A nanobody against an anti-sigma factor antagonist

Our target was an anti-sigma factor antagonist from Selenomonadaceae, and the site was a largely helical patch of its surface.

Here is the target sequence: MEKLQISTNEMNGWHILSLSGSLDRMTSEETGKRGEELQQDIEKIAMDLSGLEYISSAGIRVLLKLAKKAKADGKKYAICGATGFVKEVLEDANMDVLVDMFDSTDQLS

And here is the starting binder, a nanobody of 115 residues: QLQLVESGGGLVQAGGSMRLSCAASRNVITFVMGWHRQAPGKQRELVAKIFDDITRYADSVKGRFTISRDNTKNTVYLQMNSLKVEDTAVYYCAAWDPDIGYSYWGQGTQVTVSS

A model of the two together, with the target as the first chain:
């Protein structure tokens, strides 16, 4: 069973939640709670998926839920660093038109 | 439920233009709207999609096709220019609901490009 590692940092006014491992049914609830907690009293939030090897439909829903919360609160939200299978799954789920997506956190402004 | 009805297909010469329309039975502002196509013997493929002001296109149609929407009419359009024989297909309108991850599909409209 693959674990999910979650860490946070800050860059250029963005607060970044970095995910490594698998975002699936077993790990999505905690990821959602950490994301919601990070969004409090901040204006710019990014999910760094560069370490993510797998994502399920539950994981996609968490990313979308966080995006909708940020938009409702007038905050900026981005997804960064998705590659390979994860990027293909996100594009098949239309994340590329629903959420700002960047190739890396270096593109956050 | 959501119903989608395509119109505007038909026969056109290569190099010509055609505009497809997709009328939705309900407001679709929260959906990812798209056009897909299926040529004889091939799998259905994405042609273009739109959400809000963001559009994406298949590489094979970039620069030739334009997706647009009129939310006041619950209608999505596909303007197809510089048509090629390989664009011949049944074109389907799709509405993808991000809340449940489900797609609604129209019945399709035939586009035939003759040389």
């Amino acid at each position: 069973m693959e674990k999910l590692q979650i860490s946070t940092n800050e860059m250029n006014g963005w607060h970044i939640l970095s995910l490594s491992g698998s975002l699936d049914r077993m790990t999505s609830e905690e990821t959602g709670k950490r994301g919601e907690e990070l969004q409090q009293d901040i204006e710019k939030i990014a999910m760094d998926l560069s370490g993510l090897e797998y994502i399920s439909s539950a994981g996609i829903r968490v990313l979308l839920k966080l995006a909708k919360k940020a938009k409702a609160d007038g905050k900026k939200y981005a997804i960064c660093g998705a590659t390979g299978f994860v990027k293909e799954v996100l594009e098949d789920a239309n994340m590329d038109v629903l959420v700002d997506m960047f190739d890396s956190t270096d593109q956050l402004s | 439920q959501l119903q989608l009805v395509e119109s505007g297909g038909g026969l056109v010469q290569a190099g010509g233009s055609m505009r497809l329309s997709c009328a939705a039975s309900r407001n679709v502002i929260t959906f990812v709207m798209g056009w897909h196509r299926q040529a004889p013997g091939k799998q259905r493929e994405l042609v273009a999609k739109i959400f809000d002001d963001i559009t994406r296109y298949a590489d094979s149609v970039k620069g030739r096709f334009t997706i647009s929407r009129d939310n006041t009419k619950n209608t999505v359009y596909l303007q197809m220019n510089s048509l090629k024989v390989e664009d011949t297909a049944v074109y389907y309108c799709a509405a993808w609901d991000p809340d449940i991850g489900y797609s609604y599909w129209g019945q399709g409209t035939q586009v035939t490009v003759s040389s």

At the site, the target's nonpolar Ala93, Val97 and Leu98 lay beside Glu91, Asn94 and Asp96, while its Lys68 formed a salt bridge with the binder's Asp99. Numbering runs sequentially along each chain, without an antibody scheme. All structures and binding changes were computed from predicted interfaces, not measured. Each variant was built on the baseline, meaning the best design up to that point.

1. We began with K49R. The binder's Lys49, in CDR2, hydrogen-bonded to the target's Glu91 backbone and Asn94, formed a salt bridge with Asp96 and rested on Val97. After K49R, the nanobody was predicted to bind far more loosely. No reliable pose emerged, but since arginine kept the charge, its bulkier tip may have been the problem.

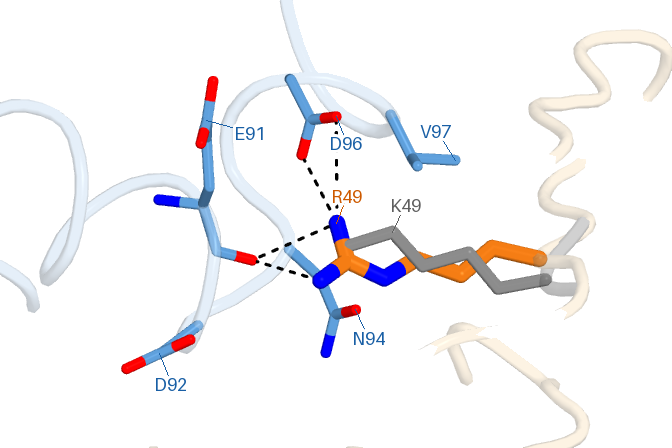
K49R, with the old side chain gray, the new one orange, and target Glu91, Asn94, Asp96 and Val97 blue. Only one of the repeated predictions is pictured each time, with dashes for its possible hydrogen bonds; the text follows the consensus of the predictions, so the two can differ.

2. K49M replaced the same lysine, with its three polar partners. Swapped into the baseline, it severely impaired modelled binding. The pose was uncertain; methionine has a similar shape but presumably could not stand in for the charged amino group.

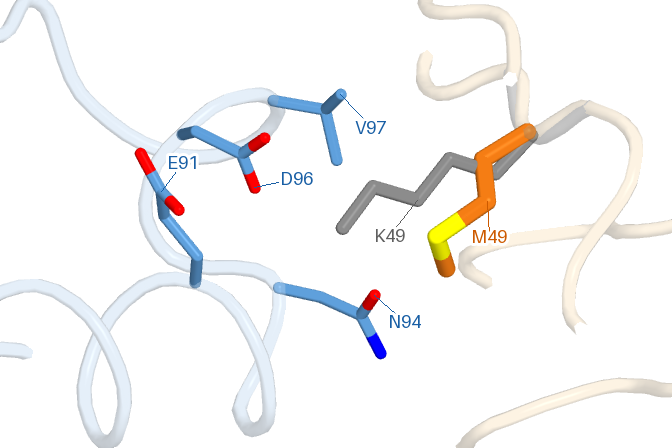
K49M laid onto the earlier pose, beside target Glu91, Asn94, Asp96 and Val97.

3. Next came V32E in CDR1, where the binder's valine nestled against target Asn94, Val97 and Leu98. The computed outcome was a steep decline. The binder could not be placed with confidence, perhaps because burying a charge against nonpolar side chains is costly.

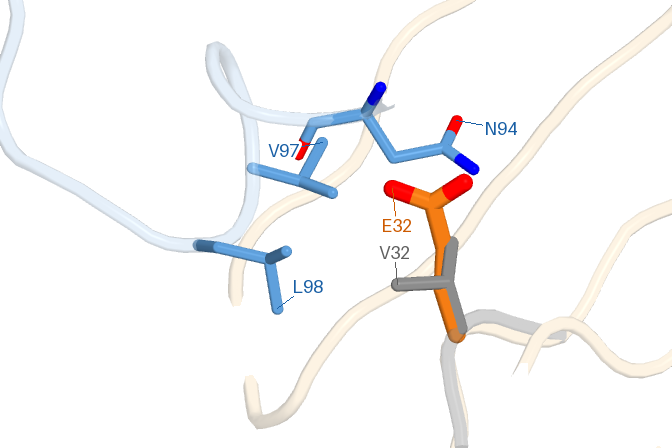
V32E laid onto the earlier pose, beside target Asn94, Val97 and Leu98.

4. I54F changed a CDR2 isoleucine that leaned on target Val97. This variant was predicted to bind less strongly than the baseline. Its contacts remained unclear, though the larger ring may have been hard to accommodate.

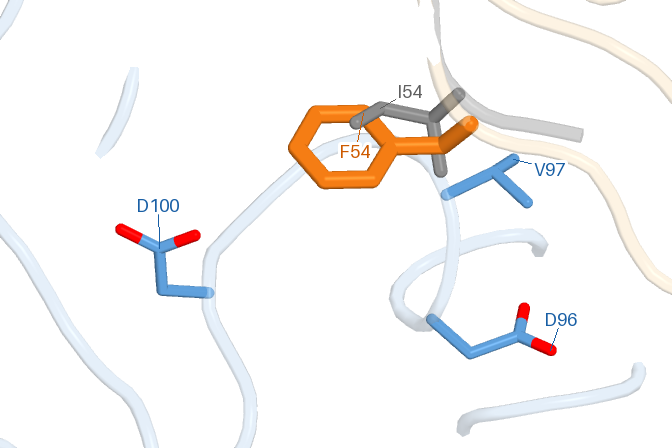
I54F near target Asp96, Val97 and Asp100.

5. V32Q returned to the binder's valine facing target Asn94, Val97 and Leu98. After this mutation, the nanobody was expected to bind more loosely. There was no trustworthy pose, but a longer, polar side chain seemed unwelcome even without a charge.

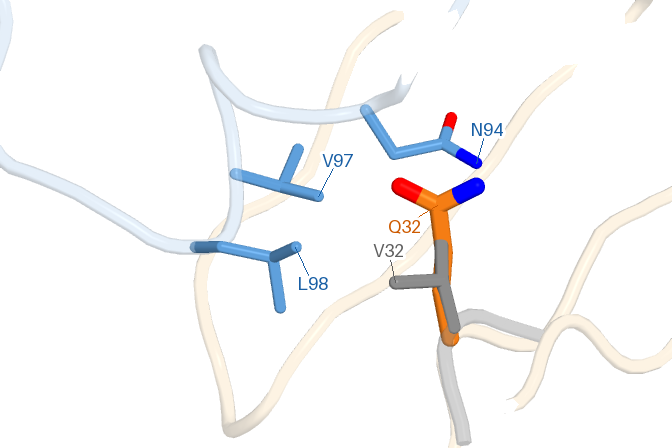
V32Q overlaid on the earlier pose, with target Asn94, Val97 and Leu98.

6. W96F altered a CDR3 tryptophan lying against target Ala93 and Asn94. Swapped in, it boosted predicted binding and gave us a new baseline. Phenylalanine kept both contacts, and the binder's Pro98 now met target Leu98. The smaller ring may have let the loop settle closer.

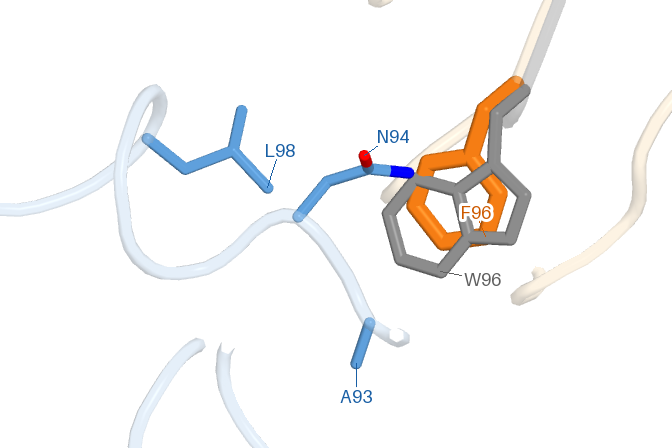
W96F with target Ala93, Asn94 and Leu98.

7. Then came F51I, at a CDR2 phenylalanine covering target Val97 and Leu98. The computed outcome was essentially no change, so Phe51 stayed. Isoleucine touched only Val97, suggesting that the contact with Leu98 was dispensable in this setting.

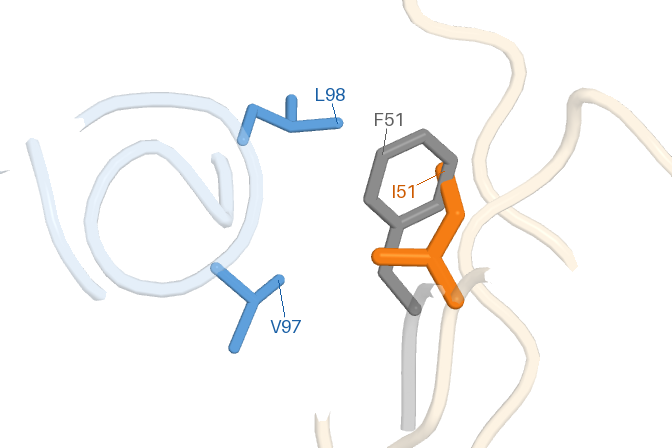
F51I beside target Val97 and Leu98.

8. K49H revisited the binder's lysine that linked target Glu91, Asn94 and Asp96. In the prediction, this variant bound far less strongly than the baseline. No dependable pose was found. Histidine, shorter and mostly neutral, probably could not sustain that network.

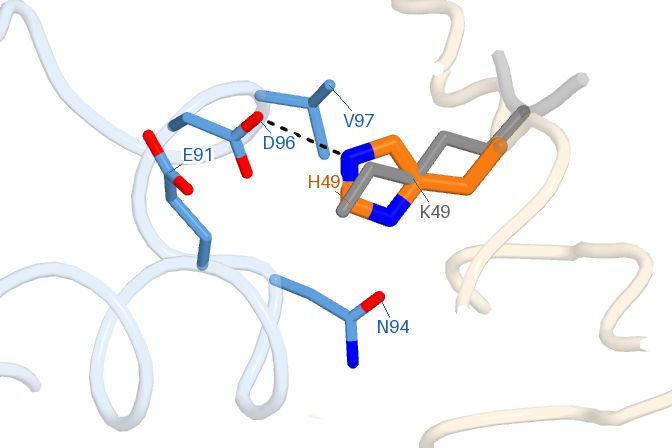
K49H with target Glu91, Asn94, Asp96 and Val97.

9. V32Q came up again, now alongside the binder's Phe96, replacing the valine against target Asn94, Val97 and Leu98. Afterward, the nanobody was predicted to bind far more loosely. The pose was again unsettled, and glutamine appeared to suit this spot poorly in either background.

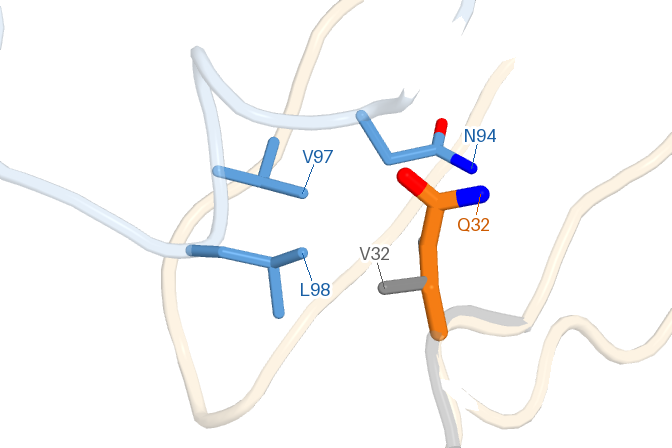
V32Q superimposed on the earlier pose, near target Asn94, Val97 and Leu98.

10. V32L+R56N changed that same valine together with Arg56 in CDR2, which in the starting design touched target Val97 and held Asp96 through a salt bridge and a backbone hydrogen bond. Put into the baseline, the pair greatly impaired modelled binding. No clear pose resulted. Crowding by leucine, loss of the arginine's reach, or both could have been responsible.

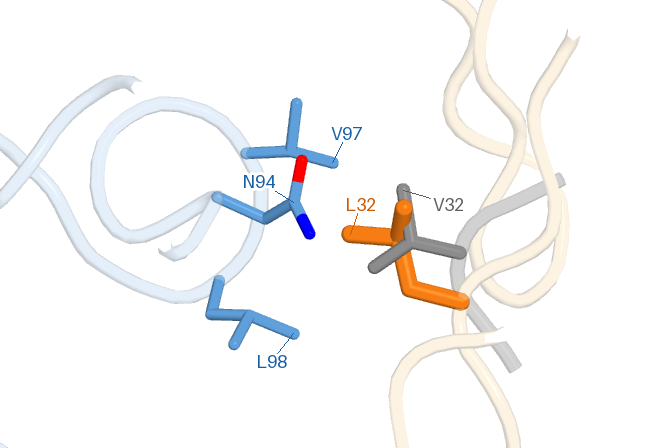
The V32L mutation beside target Asn94, Val97 and Leu98.

11. Two mutations were made in CDR2: D52E+I54V. Asp52 had no lasting contact with the target, while Ile54 sat on target Val97. The predicted outcome was an improvement, and both were carried forward. Glu52 formed a salt bridge with target Lys71, and Val54 still touched Val97. Glutamate's extra carbon plausibly supplied the reach, although neither mutation was tested alone.

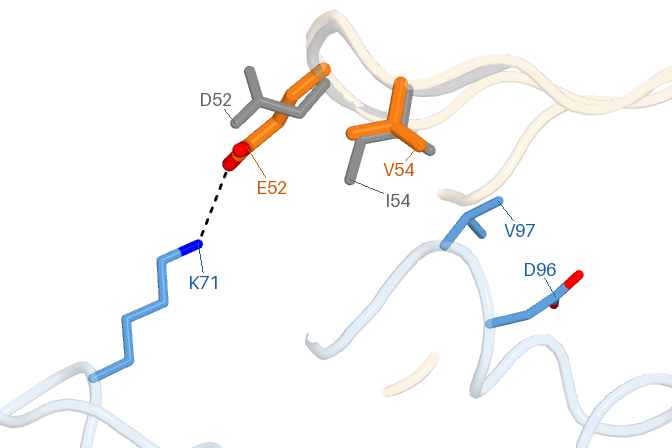
D52E+I54V with target Lys71, Asp96 and Val97.

12. F51L replaced the binder's ring over target Val97 and Leu98. This variant was computed to bind less strongly than the baseline. Leucine kept both contacts, but the bridge from binder Glu52 to target Lys71 disappeared. Since isoleucine had been tolerated before that bridge existed, the ring may have helped to position its neighbor.

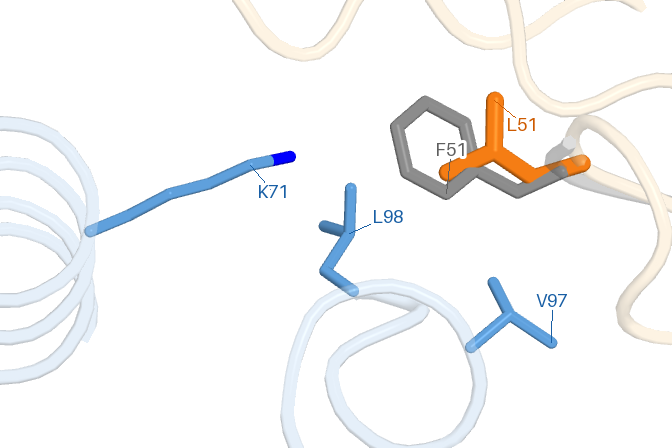
F51L with target Lys71, Val97 and Leu98.

13. V54G removed the binder's small side chain resting on target Val97. After this mutation, binding was predicted to be far looser. Glycine made no stable contact. Elsewhere, binder Lys49 lost target Val97 and binder Phe51 lost target Leu98, which the binder's Phe96 picked up. Lost packing and a more flexible CDR2 were likely contributors.

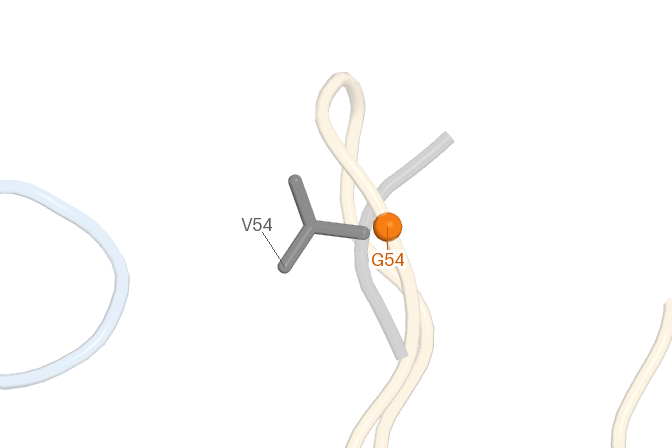
V54G, with the old binder laid onto the new pose.

14. R56K changed the binder's arginine, which by now hydrogen-bonded to the backbone of target Asp96 and touched Val97. Swapped in, it left modelled binding about the same, and Arg56 was retained. Lysine lay against both residues without the hydrogen bond, so a long, positive side chain seemed sufficient.

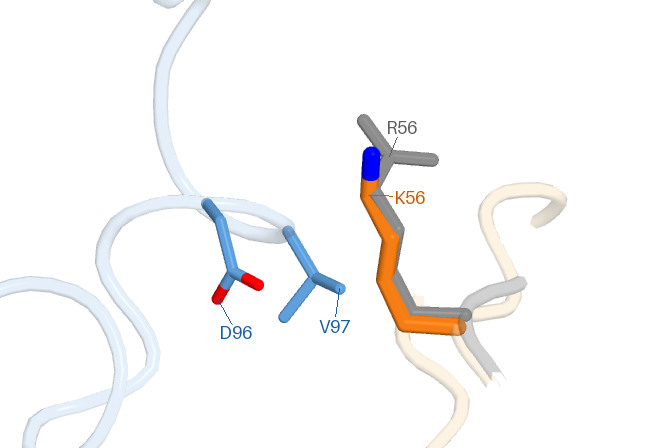
R56K beside target Asp96 and Val97.

15. V32I added one carbon to the binder's valine facing target Asn94, Val97 and Leu98. The computed outcome was a decline. All three contacts survived, so they did not explain the result; the space may simply have suited valine's size.

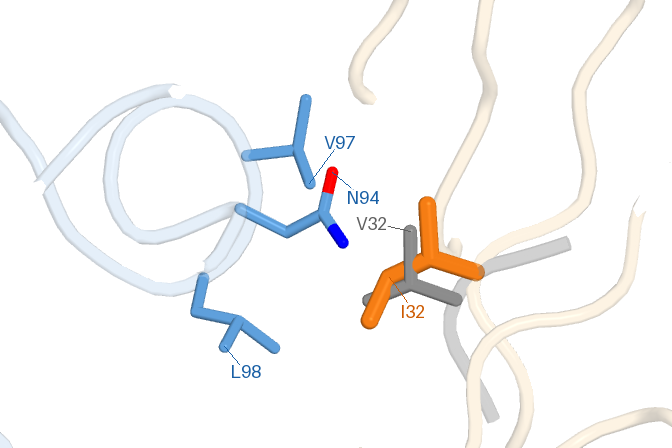
V32I with target Asn94, Val97 and Leu98.

16. K49L+V54W replaced two CDR2 residues that touched target Val97, the lysine also bonding to Glu91, Asn94 and Asp96. The variant was predicted to bind far less strongly than the baseline. It adopted a different pose, with Leu49 on target Asn94 and Leu98, and Trp54 on target Ala67 and Leu98. Losing the polar network probably hurt, though the added bulk could have contributed.

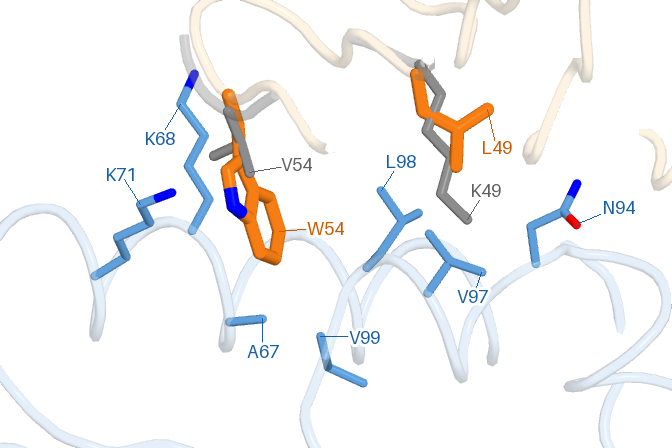
K49L+V54W, with the old binder laid onto the new pose, near target Ala67, Asn94, Val97 and Leu98.

17. G101L gave a side chain to a CDR3 glycine that had no persistent target contact. After G101L, the nanobody was expected to bind more tightly, and the mutation was kept. Leucine reached target Ser57, Ile60 and Arg61, probably burying additional nonpolar surface on that helix.

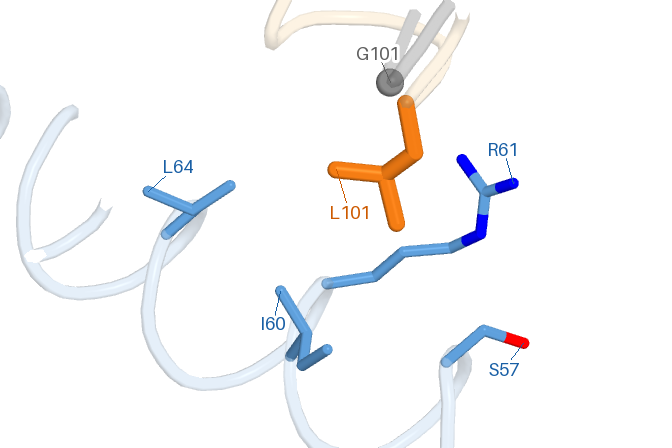
G101L with target Ser57, Ile60, Arg61 and Leu64.

The best design overall therefore carried D52E+I54V+W96F+G101L. Its interface was modelled with confidence, and its predicted binding was far better than that of the starting nanobody.

Here is its sequence: QLQLVESGGGLVQAGGSMRLSCAASRNVITFVMGWHRQAPGKQRELVAKIFEDVTRYADSVKGRFTISRDNTKNTVYLQMNSLKVEDTAVYYCAAFDPDILYSYWGQGTQVTVSS

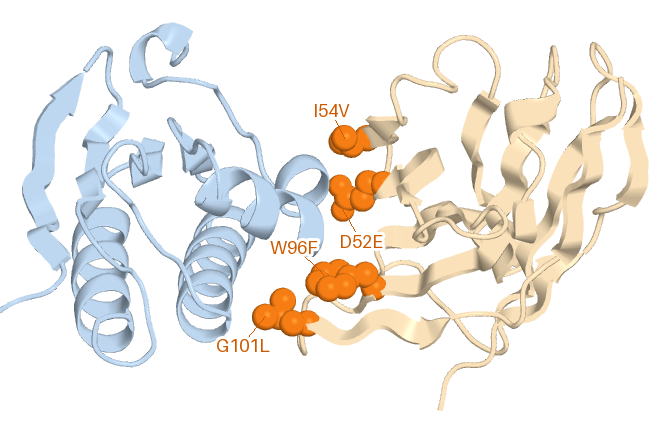
The final complex, with the target pale blue, the binder pale orange and the mutated side chains as orange spheres.

So what did this target want from a binder? The predictions favored close nonpolar packing around the target's Val97 and Leu98, next to a precise polar anchor. That anchor was the binder's Lys49, joining target Glu91, Asn94 and Asp96, and even arginine could not replace it. For packing, they favored valine at binder position 32, a compact branched residue at 54, and phenylalanine at 51 and 96, although isoleucine was tolerated at 51 in an earlier baseline. Position 56 accepted arginine or lysine.

Around that core, the favored design paired its Glu52 and Asp99 with target Lys71 and Lys68, respectively, and extended Leu101 toward target Ile60. The predictions argued against replacing the binder's Lys49, against anything larger or more polar than valine at 32, and against either glycine or a bulky aromatic ring at 54.